# Antibody variants against a response regulator

The binder covered a helical face of a response regulator from Alphaproteobacteria, along with the neighboring loops. Methionine, leucine and valine side chains formed a nonpolar patch there, bordered by acidic residues and a lysine.

Target sequence: MRVLIVEDEIMVAMLVEDLLTDLGCDVTGPAVSAETAVEAARSELVDFALLDVNLDGGTSFAAADVLRERGVPFAFVTGYGDQGVRPDLRDAPILSKPVDPRQLARTIAAAR

Starting antibody Fv: VH: QVQLVQSGAEVKKPGSSVKVSCKASGYTSIFPPISWVRQAPGQGLEYLGIITSKGRRANYNEKFKGRVTITADKSTSTAYMELSSLRSEDTAVYYCARIELEYGPGGGFSFVWGQGTMVTVSS VL: DVVMTQSPLSLPVTLGQPASISCRSSQSLLSSEGSILLYWFQQRPGQSPRRLIYKASNRSSGVPDRFSGSGSGTDFTLKISRVEAEDVGVYYCMQIDSFPLTFGQGTKLEIK

This is the structural model for those sequences.
């Protein structure tokens, strides 16, 4: 399963990659800004995306819109609960920071 | 208790290579991310790179890319750092450091350092 | 690379007196989630470094409360309210915002 990471904290991205690799995923990214997240969402050949809500230069919501248009499932990661997610995107899974390995495993399993 | 035990001091000639080992003890099968940092005599700390993804992915400081290779052996819980084309400026203590994300209130990254390995490059 | 600049590089201090170490980064270390991606390390003579302060202001377990960290954005300070003999060593700030991770030059604290 190919997974895009959108995360602006490089150390968090590296540790999330470690968790995803444990789950048998191939990781792309991280895309670290709102602009590069949209570019990656448009161009990358991935099966799933894990999107930090807040990025350098904005949010990941535009990237989520691109992924939805492409039919690529995604989940959000946030430190602020679901209130920080645009209301029309709240049907996607929302994971709390710091990312819990068991919650991530369930999210990945559900996407397979 | 987690400990990182590094290989012993080495004396090398310019142009040769050195491979430093870093064994994690106190763990059975989990291989955490391992960073490498060096410190020249009387100088500050310099980051070399990190190995993640259970030893499958390494990321390097571009200053050293092409000369540094970081690898791991999951079966022995040992990370390795190899530096090639050695110069006198590479004389330093080389540290490994284990990095973990601490879960809970305030969460941050913990760093557990090995004892250091002195590498001396001289003609 | 993010440049970390420490001041002073040499800090002689009378026992029992306060000490203050400055660290400046070439870019903001405030993450989009509000975390401050600055760490302080202590290296006692002949020893490996140890984490002292994480996220600019949080003391590591076992660090005496005479140590405190503050700052945001690009300017950070480590303070020791009353220097003790065991505090001799070199203090480094480190950023974890961008790869490669980078350190300040170090501040050598001596009793005098």
């Amino acid at each position: 399963m190919r997974v895009l990471i959108v995360e602006d904290e490089i150390m968090v991205a590296m540790l999330v990659e470690d968790l995803l690799t444990d789950l048998g995923c191939d990781v792309t990214g991280p895309a670290v800004s709102a602009e590069t997240a949209v570019e990656a969402a448009r161009s990358e050949l991935v099966d799933f995306a894990l999107l930090d809500v807040n990025l350098d230069g904005g949010t990941s919501f535009a990237a989520a819109d691109v992924l939805r248009e492409r039919g690529v499932p995604f989940a959000f990661v946030t430190g602020y609960g679901d209130q920080g997610v645009r209301p029309d995107l709240r049907d996607a899974p929302i994971l709390s920071k710091p990312v819990d390995p068991r919650q991530l495993a369930r999210t990945i399993a559900a996407a397979r | 208790q987690v400990q990182l035990v590094q290989s012993g001091a080495e004396v090398k000639k310019p142009g040769s290579s050195v491979k430093v080992s870093c064994k994690a003890s106190g763990y059975t099968s989990i291989f955490p991310p391992i960073s490498w940092v060096r410190q020249a005599p009387g100088q500050g700390l310099e980051y070399l790179g990190i190995i993640t993804s259970k030893g499958r992915r390494a990321n390097y400081n571009e200053k050293f890319k092409g000369r540094v290779t970081i690898t791991a052996d999951k079966s022995t819980s040992t990370a390795y750092m190899e530096l090639s084309s050695l110069r006198s400026e590479d004389t330093a203590v080389y540290y490994c450091a284990r990095i973990e994300l601490e879960y809970g209130p305030g969460g941050g990254f913990s760093f557990v350092w090995g004892q250091g390995t002195m590498v001396t490059v001289s003609s | 690379d993010v440049v970390m600049t420490q001041s002073p590089l040499s800090l002689p201090v009378t026992l029992g007196q306060p000490a203050s170490i400055s660290c400046r980064s070439s870019q903001s270390l405030l993450s989009s989630e509000g975390s401050i991606l600055l760490y302080w390390f202590q290296q006692r003579p002949g020893q490996s470094p140890r984490r002292l302060i994480y996220k600019a202001s949080n003391r590591s377990s076992g660090v005496p409360d005479r140590f405190s960290g503050s700052g945001s954005g690009t300017d950070f300070t480590l303070k020791i309210s009353r220097v003790e003999a065991e505090d001799v060593g070199v203090y480094y700030c480190m950023q974890i915002d961008s790869f490669p991770l980078t350190f300040g030059q170090g501040t050598k604290l001596e009793i005098k």

The structures and binding effects described here all came from computation, and none was measured. Binder residues carry H: or L: for the heavy or light chain, target residues carry no prefix, and numbering is sequential along each chain. Each design was made from, and compared with, the best one so far, called the parent sequence.

Design 1. The H:F109W + L:E33D form of the binder was predicted to grip the target about as tightly as the parent sequence, which was retained. In CDR-H3, tryptophan lay against M11, V12 and L15, as phenylalanine had. In CDR-L1, the shorter aspartate lost a salt bridge to K97 and a backbone hydrogen bond to Y80, and sat near the like-charged E9. Neither mutation's separate effect could be read from the pair.

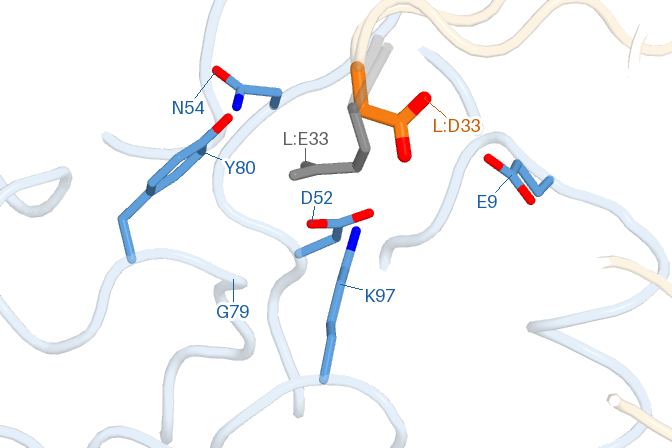
L:E33D is shown with the old side chain in gray, the new one in orange, and target residues including E9, Y80 and K97 in blue. In every panel, a dashed line is a polar contact in that particular model; only those that persist from model to model count as bonds in the text.

Design 2. The computed interface for H:F109G was far worse than that of the parent sequence. Glycine removed the ring that had covered M11, V12 and L15, and the binder could no longer be placed reliably. This suggested that the nonpolar patch needed a substantial side chain against it.

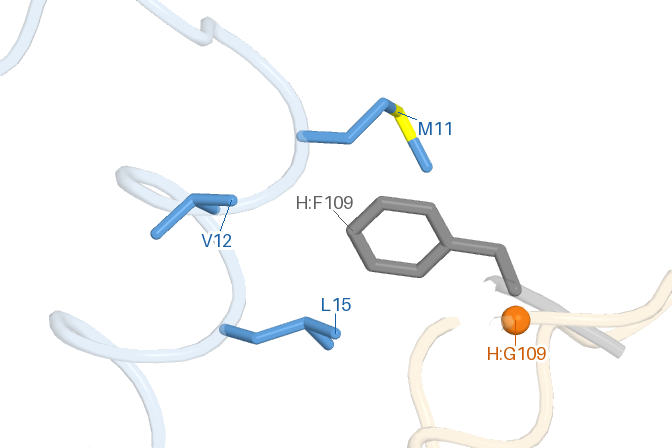
H:F109G is laid onto the parent sequence's pose beside M11, V12 and L15.

Design 3. In this binder, H:F109D was predicted to reduce binding sharply. No dependable model of the complex emerged. Aspartate is small and costly to remove from water, so it was probably a poor partner for M11, V12 and L15. H:F109 stayed.

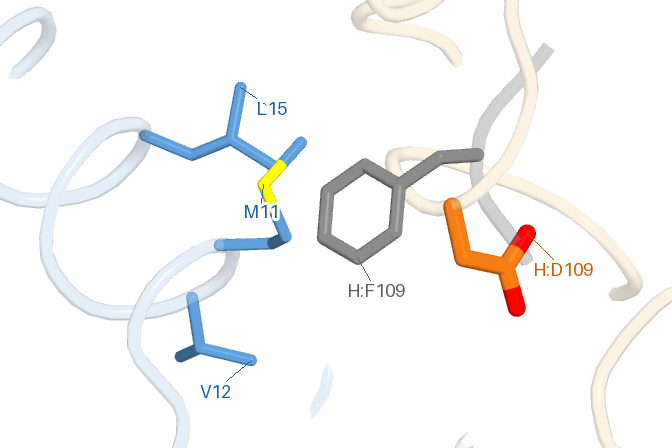
H:F109D is shown with M11, V12 and L15.

Design 4. The H:P32Y + H:R56Y form was predicted to grip the target more tightly, and it became the parent sequence. In CDR-H2, arginine had only grazed T21, whereas H:Y56 rested against T21 and D22 and hydrogen-bonded to D22. In CDR-H1, H:Y32 brushed L15, where proline had made no lasting contact. Framework residue H:K74 also gained a salt bridge to D22. The benefit could not be assigned to either mutation alone.

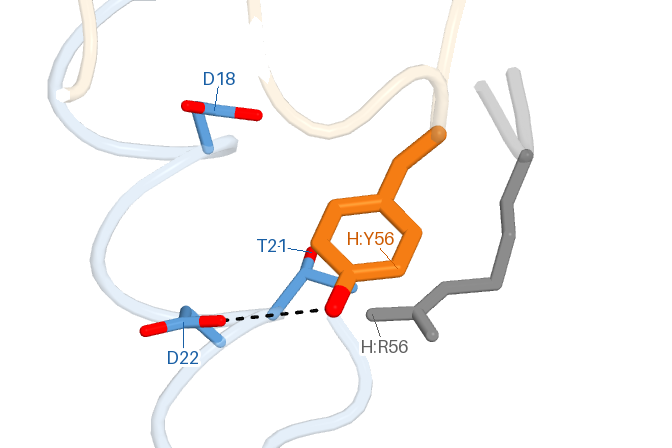
H:R56Y is shown with D18, T21 and D22.

Design 5. The modelled interface for L:D97V was about as good as that of the parent sequence, and the mutation was not kept. Both aspartate and valine merely skimmed I10, so this CDR-L3 position seemed too peripheral for the change in charge to matter.

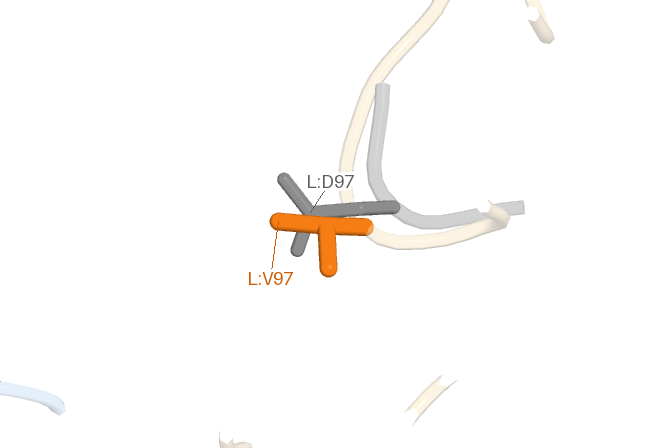
L:D97V is shown with no target residue close enough to be drawn.

Design 6. In this binder, L:S98I was expected to reduce binding and was set aside. The CDR-L3 serine had lightly touched I10, but isoleucine made no steady contact, and neighboring L:F99 lost its packing against I10 and M11. The larger, branched side chain may have disturbed the loop.

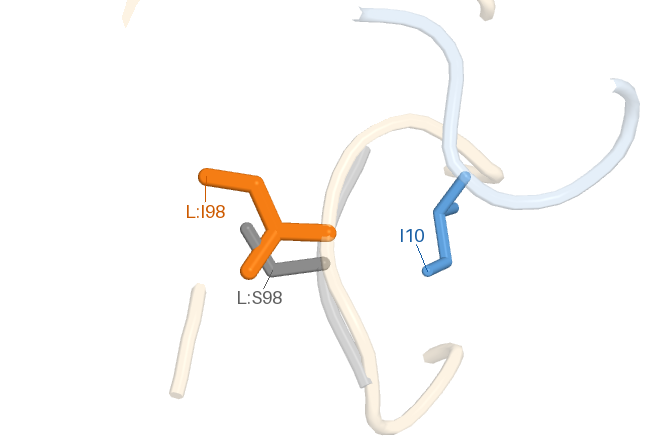
L:S98I is shown with I10.

Design 7. The H:F31K + L:F99N form was predicted to hold the target about as tightly as the parent sequence, which stayed in place. In CDR-H1, H:F31 had rested on L19 and D22, while lysine only grazed D18. L:F99 had covered I10, M11 and M14, while asparagine scarcely reached I10. New contacts of H:T52 with E17 and H:N59 with I10 may have compensated, but the contacts did not fully explain the tie.

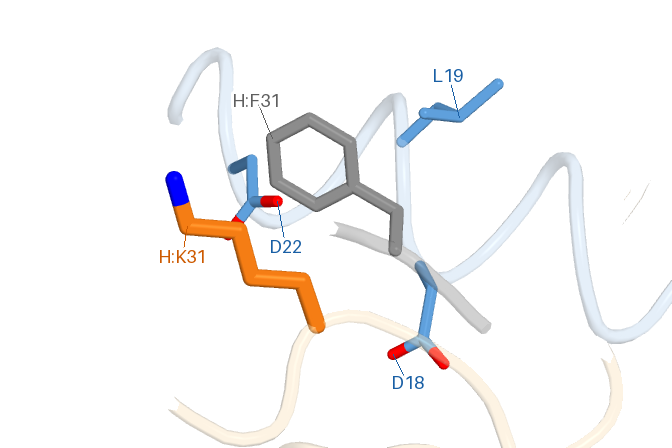
H:F31K is shown with D18, L19 and D22.

Design 8. For L:S98Y, the computed interface was worse than that of the parent sequence, so serine stayed. It had sat at the edge of I10, whereas the tyrosine variant gave no trustworthy binding arrangement. Together with L:S98I, this suggested that the position tolerated bulk poorly.

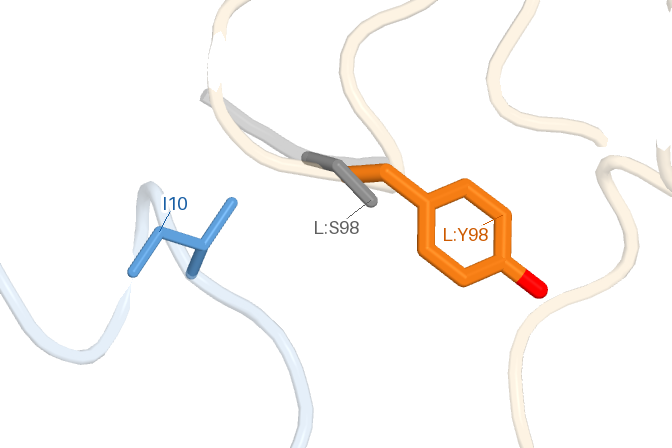
L:S98Y is shown with I10.

Design 9. In this binder, L:L37Y + L:F99Y was predicted to reduce binding, and the pair was dropped. In CDR-L1, L:Y37 only brushed E9, as leucine had. L:Y99 kept I10 but lost M11 and M14, the binder shifted on the target, and L:S31 lost its hydrogen bond to E9. Either tyrosine could have caused the shift.

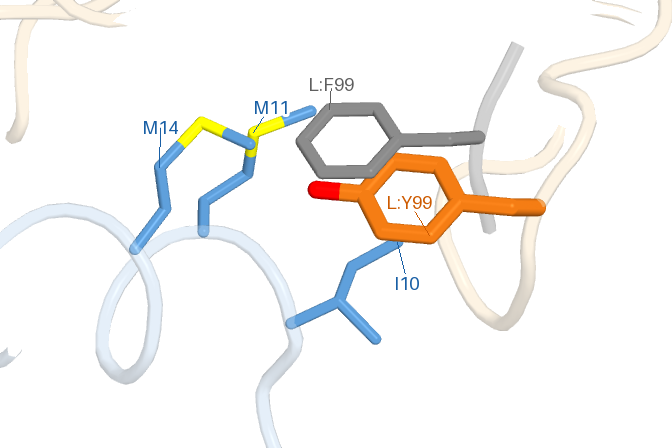
L:F99Y is shown with I10, M11 and M14.

Design 10. The L:E33Y form was predicted to grip the target far less tightly and was discarded. Glutamate had formed a salt bridge with K97 despite lying near the acidic D52, and with tyrosine the complex could not be modelled with confidence. Since design 1 had tolerated losing that bridge, the ring's bulk or the missing negative charge was a likelier cause than the broken bridge alone.

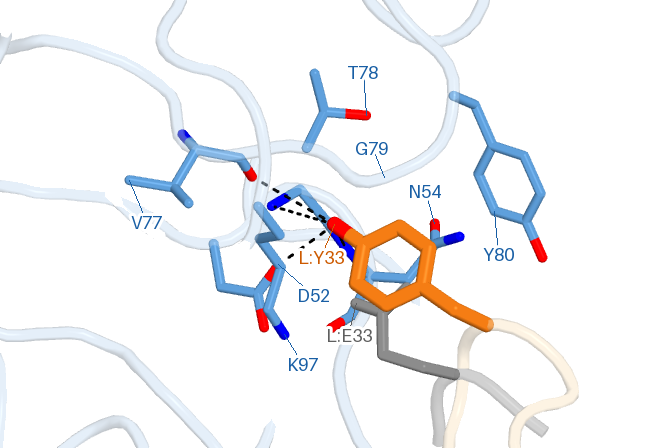
L:E33Y is shown among target residues including D52, N54, Y80 and K97.

Design 11. The modelled interface for H:F31Y + H:Y56R roughly equalled that of the parent sequence, and neither mutation was carried forward. H:Y31 kept the packing against L19 and D22 and added a hydrogen bond to D22. H:R56 still lay against T21 but exchanged tyrosine's contacts with D22 for a salt bridge. This acidic edge appeared to accept either kind of partner.

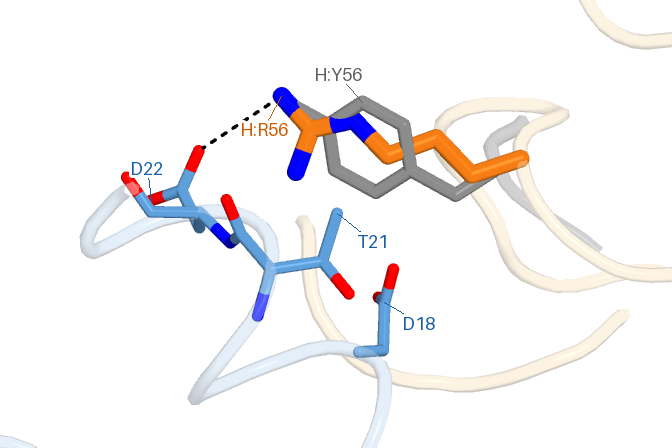
H:Y56R is shown with D18, T21 and D22.

Design 12. In this binder, L:S35N was predicted to boost binding, and it joined the parent sequence. The CDR-L1 serine had hardly reached E9, while asparagine formed a hydrogen bond with it. The longer amide side chain probably brought a donor within range of the carboxylate.

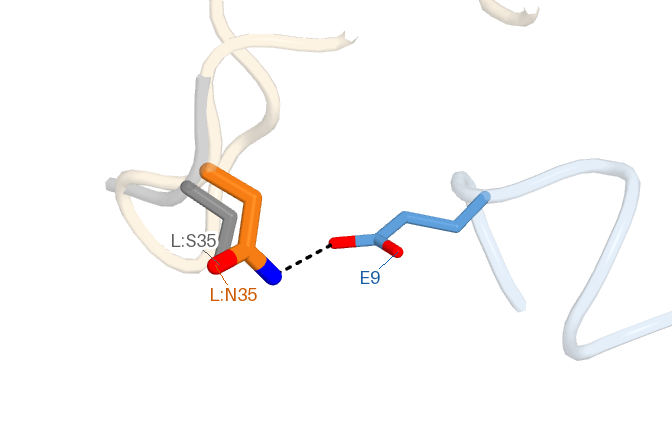
L:S35N is shown with E9.

Design 13. The H:T52D form was expected to grip the target less tightly and was not kept. The CDR-H2 threonine had nestled against M14 and D18 and hydrogen-bonded to D18. Aspartate still touched D18 but lost that bond and put a negative charge beside E17 and D18, making repulsion a plausible cause. The salt bridge from H:K74 to D22 also disappeared.

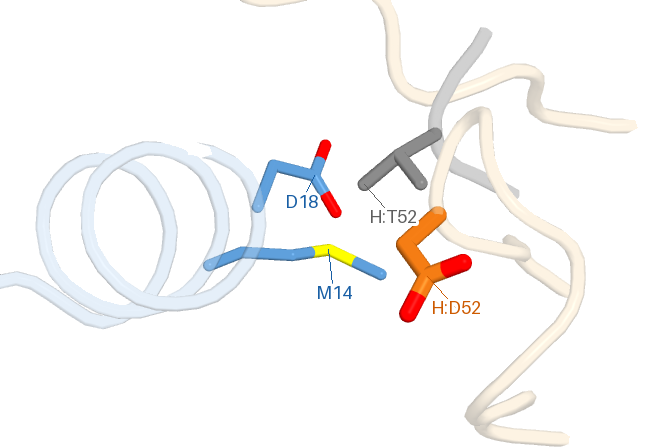
H:T52D is shown with M14 and D18.

Design 14. The computed interface for H:A58T was about level with that of the parent sequence, so alanine remained. This CDR-H2 residue had made no consistent contact, and threonine only just reached M14, while H:P33 lost its own contact with M14. The added atoms apparently offered little.

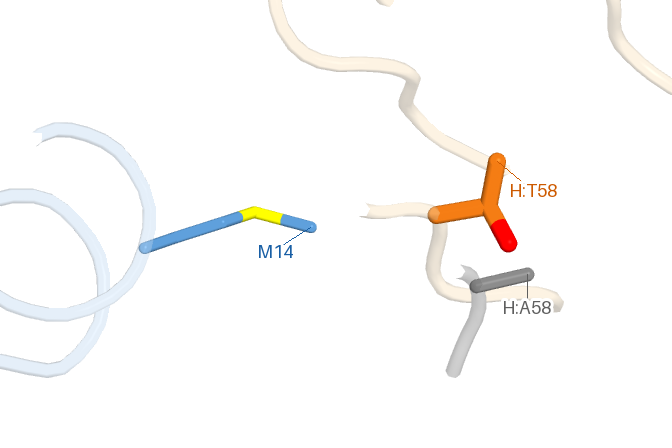
H:A58T is shown with M14.

Design 15. In this binder, L:F99K was predicted to reduce binding and was dropped. Lysine lay against I10 and M14, as phenylalanine had, though H:P33 lost touch with M14. Asparagine had been tolerated here in design 7, alongside another mutation, so a charge beside nonpolar residues may have mattered more than the missing ring.

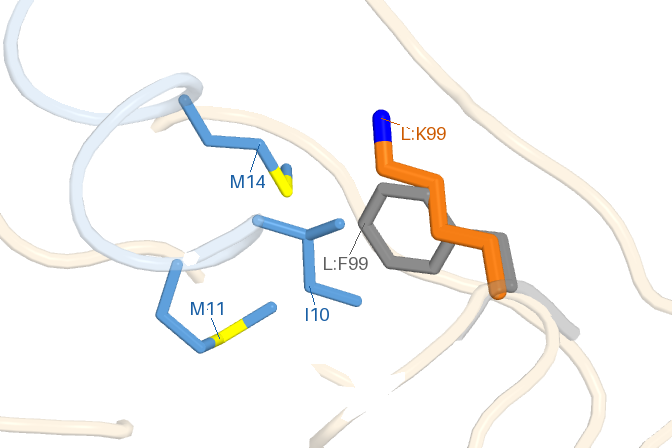
L:F99K is shown with I10, M11 and M14.

Design 16. The H:T52H form was predicted to grip about as tightly as the parent sequence, which was retained. Histidine preserved the packing against M14 and D18 and the hydrogen bond to D18. The bridge from H:K74 to D22 was again lost, now without evident cost, which pointed to charge or hydrogen bonding as aspartate's problem in design 13.

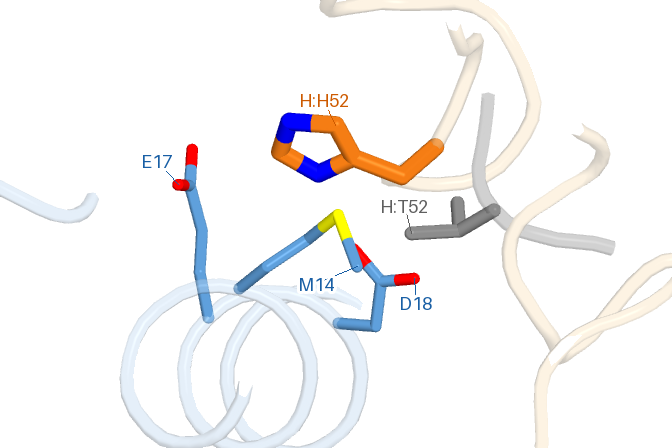
H:T52H is shown with M14, E17 and D18.

Design 17. The modelled interface for H:P33L was far better than that of the parent sequence, and the mutation was kept. The CDR-H1 proline had contacted only M14, whereas leucine spanned M11, M14 and L15. Nearby, H:F31 gained contacts with V99 and P101. Fuller burial of nonpolar surface probably outweighed the loss of a salt bridge from H:K54 to D22 and a hydrogen bond from L:S32 to the N54 backbone.

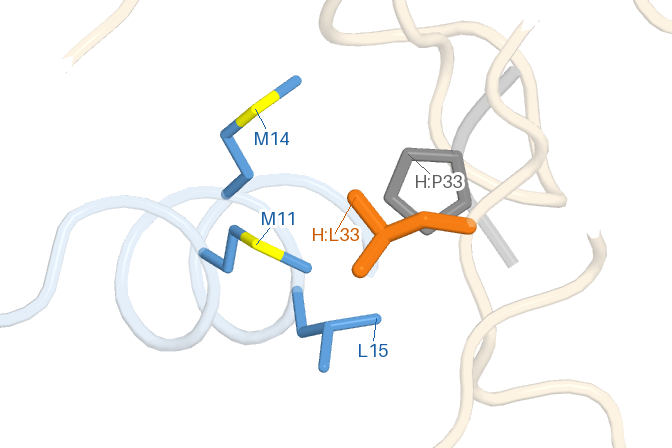
H:P33L is shown with M11, M14 and L15.

The best design overall was design 17, which carried H:P32Y + H:P33L + H:R56Y + L:S35N. It was predicted to bind far better than the starting antibody, and its interface was modelled with confidence.

Final sequence: VH: QVQLVQSGAEVKKPGSSVKVSCKASGYTSIFYLISWVRQAPGQGLEYLGIITSKGYRANYNEKFKGRVTITADKSTSTAYMELSSLRSEDTAVYYCARIELEYGPGGGFSFVWGQGTMVTVSS VL: DVVMTQSPLSLPVTLGQPASISCRSSQSLLSSEGNILLYWFQQRPGQSPRRLIYKASNRSSGVPDRFSGSGSGTDFTLKISRVEAEDVGVYYCMQIDSFPLTFGQGTKLEIK

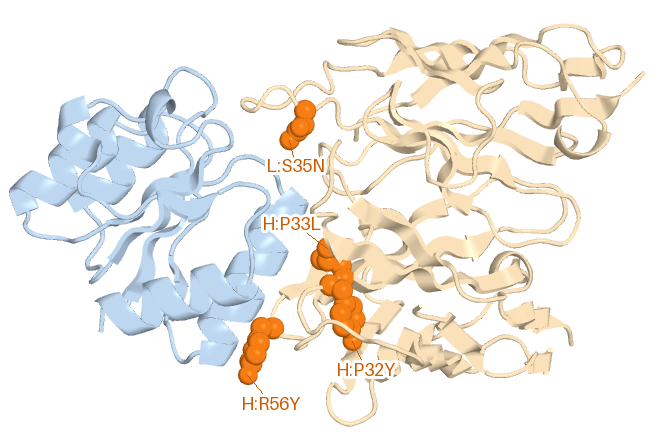
The whole final complex is shown with the target in pale blue, the binder in pale orange, and the side chains that differ from the start as orange spheres.

For this target, the predictions favored generous nonpolar cover over M11, V12, M14 and L15. That meant leucine at H:33 and an aromatic ring at H:109, with H:I50, H:I99, L:I96 and L:L101 also touching the patch in the final model.

Around the acidic border, they favored hydrogen-bond donors: asparagine at L:35 for E9, and threonine or histidine at H:52 for D18. Tyrosines at H:32 and H:56 helped as a pair, although arginine also served at H:56 alongside H:F31Y. At L:33 they favored keeping an acidic side chain, with glutamate able to reach K97.

The predictions argued against glycine or aspartate at H:109 and tyrosine at L:33 most strongly. They also disfavored a negative charge at H:52, lysine at L:99, bulky residues at L:98, and paired tyrosines at L:37 and L:99.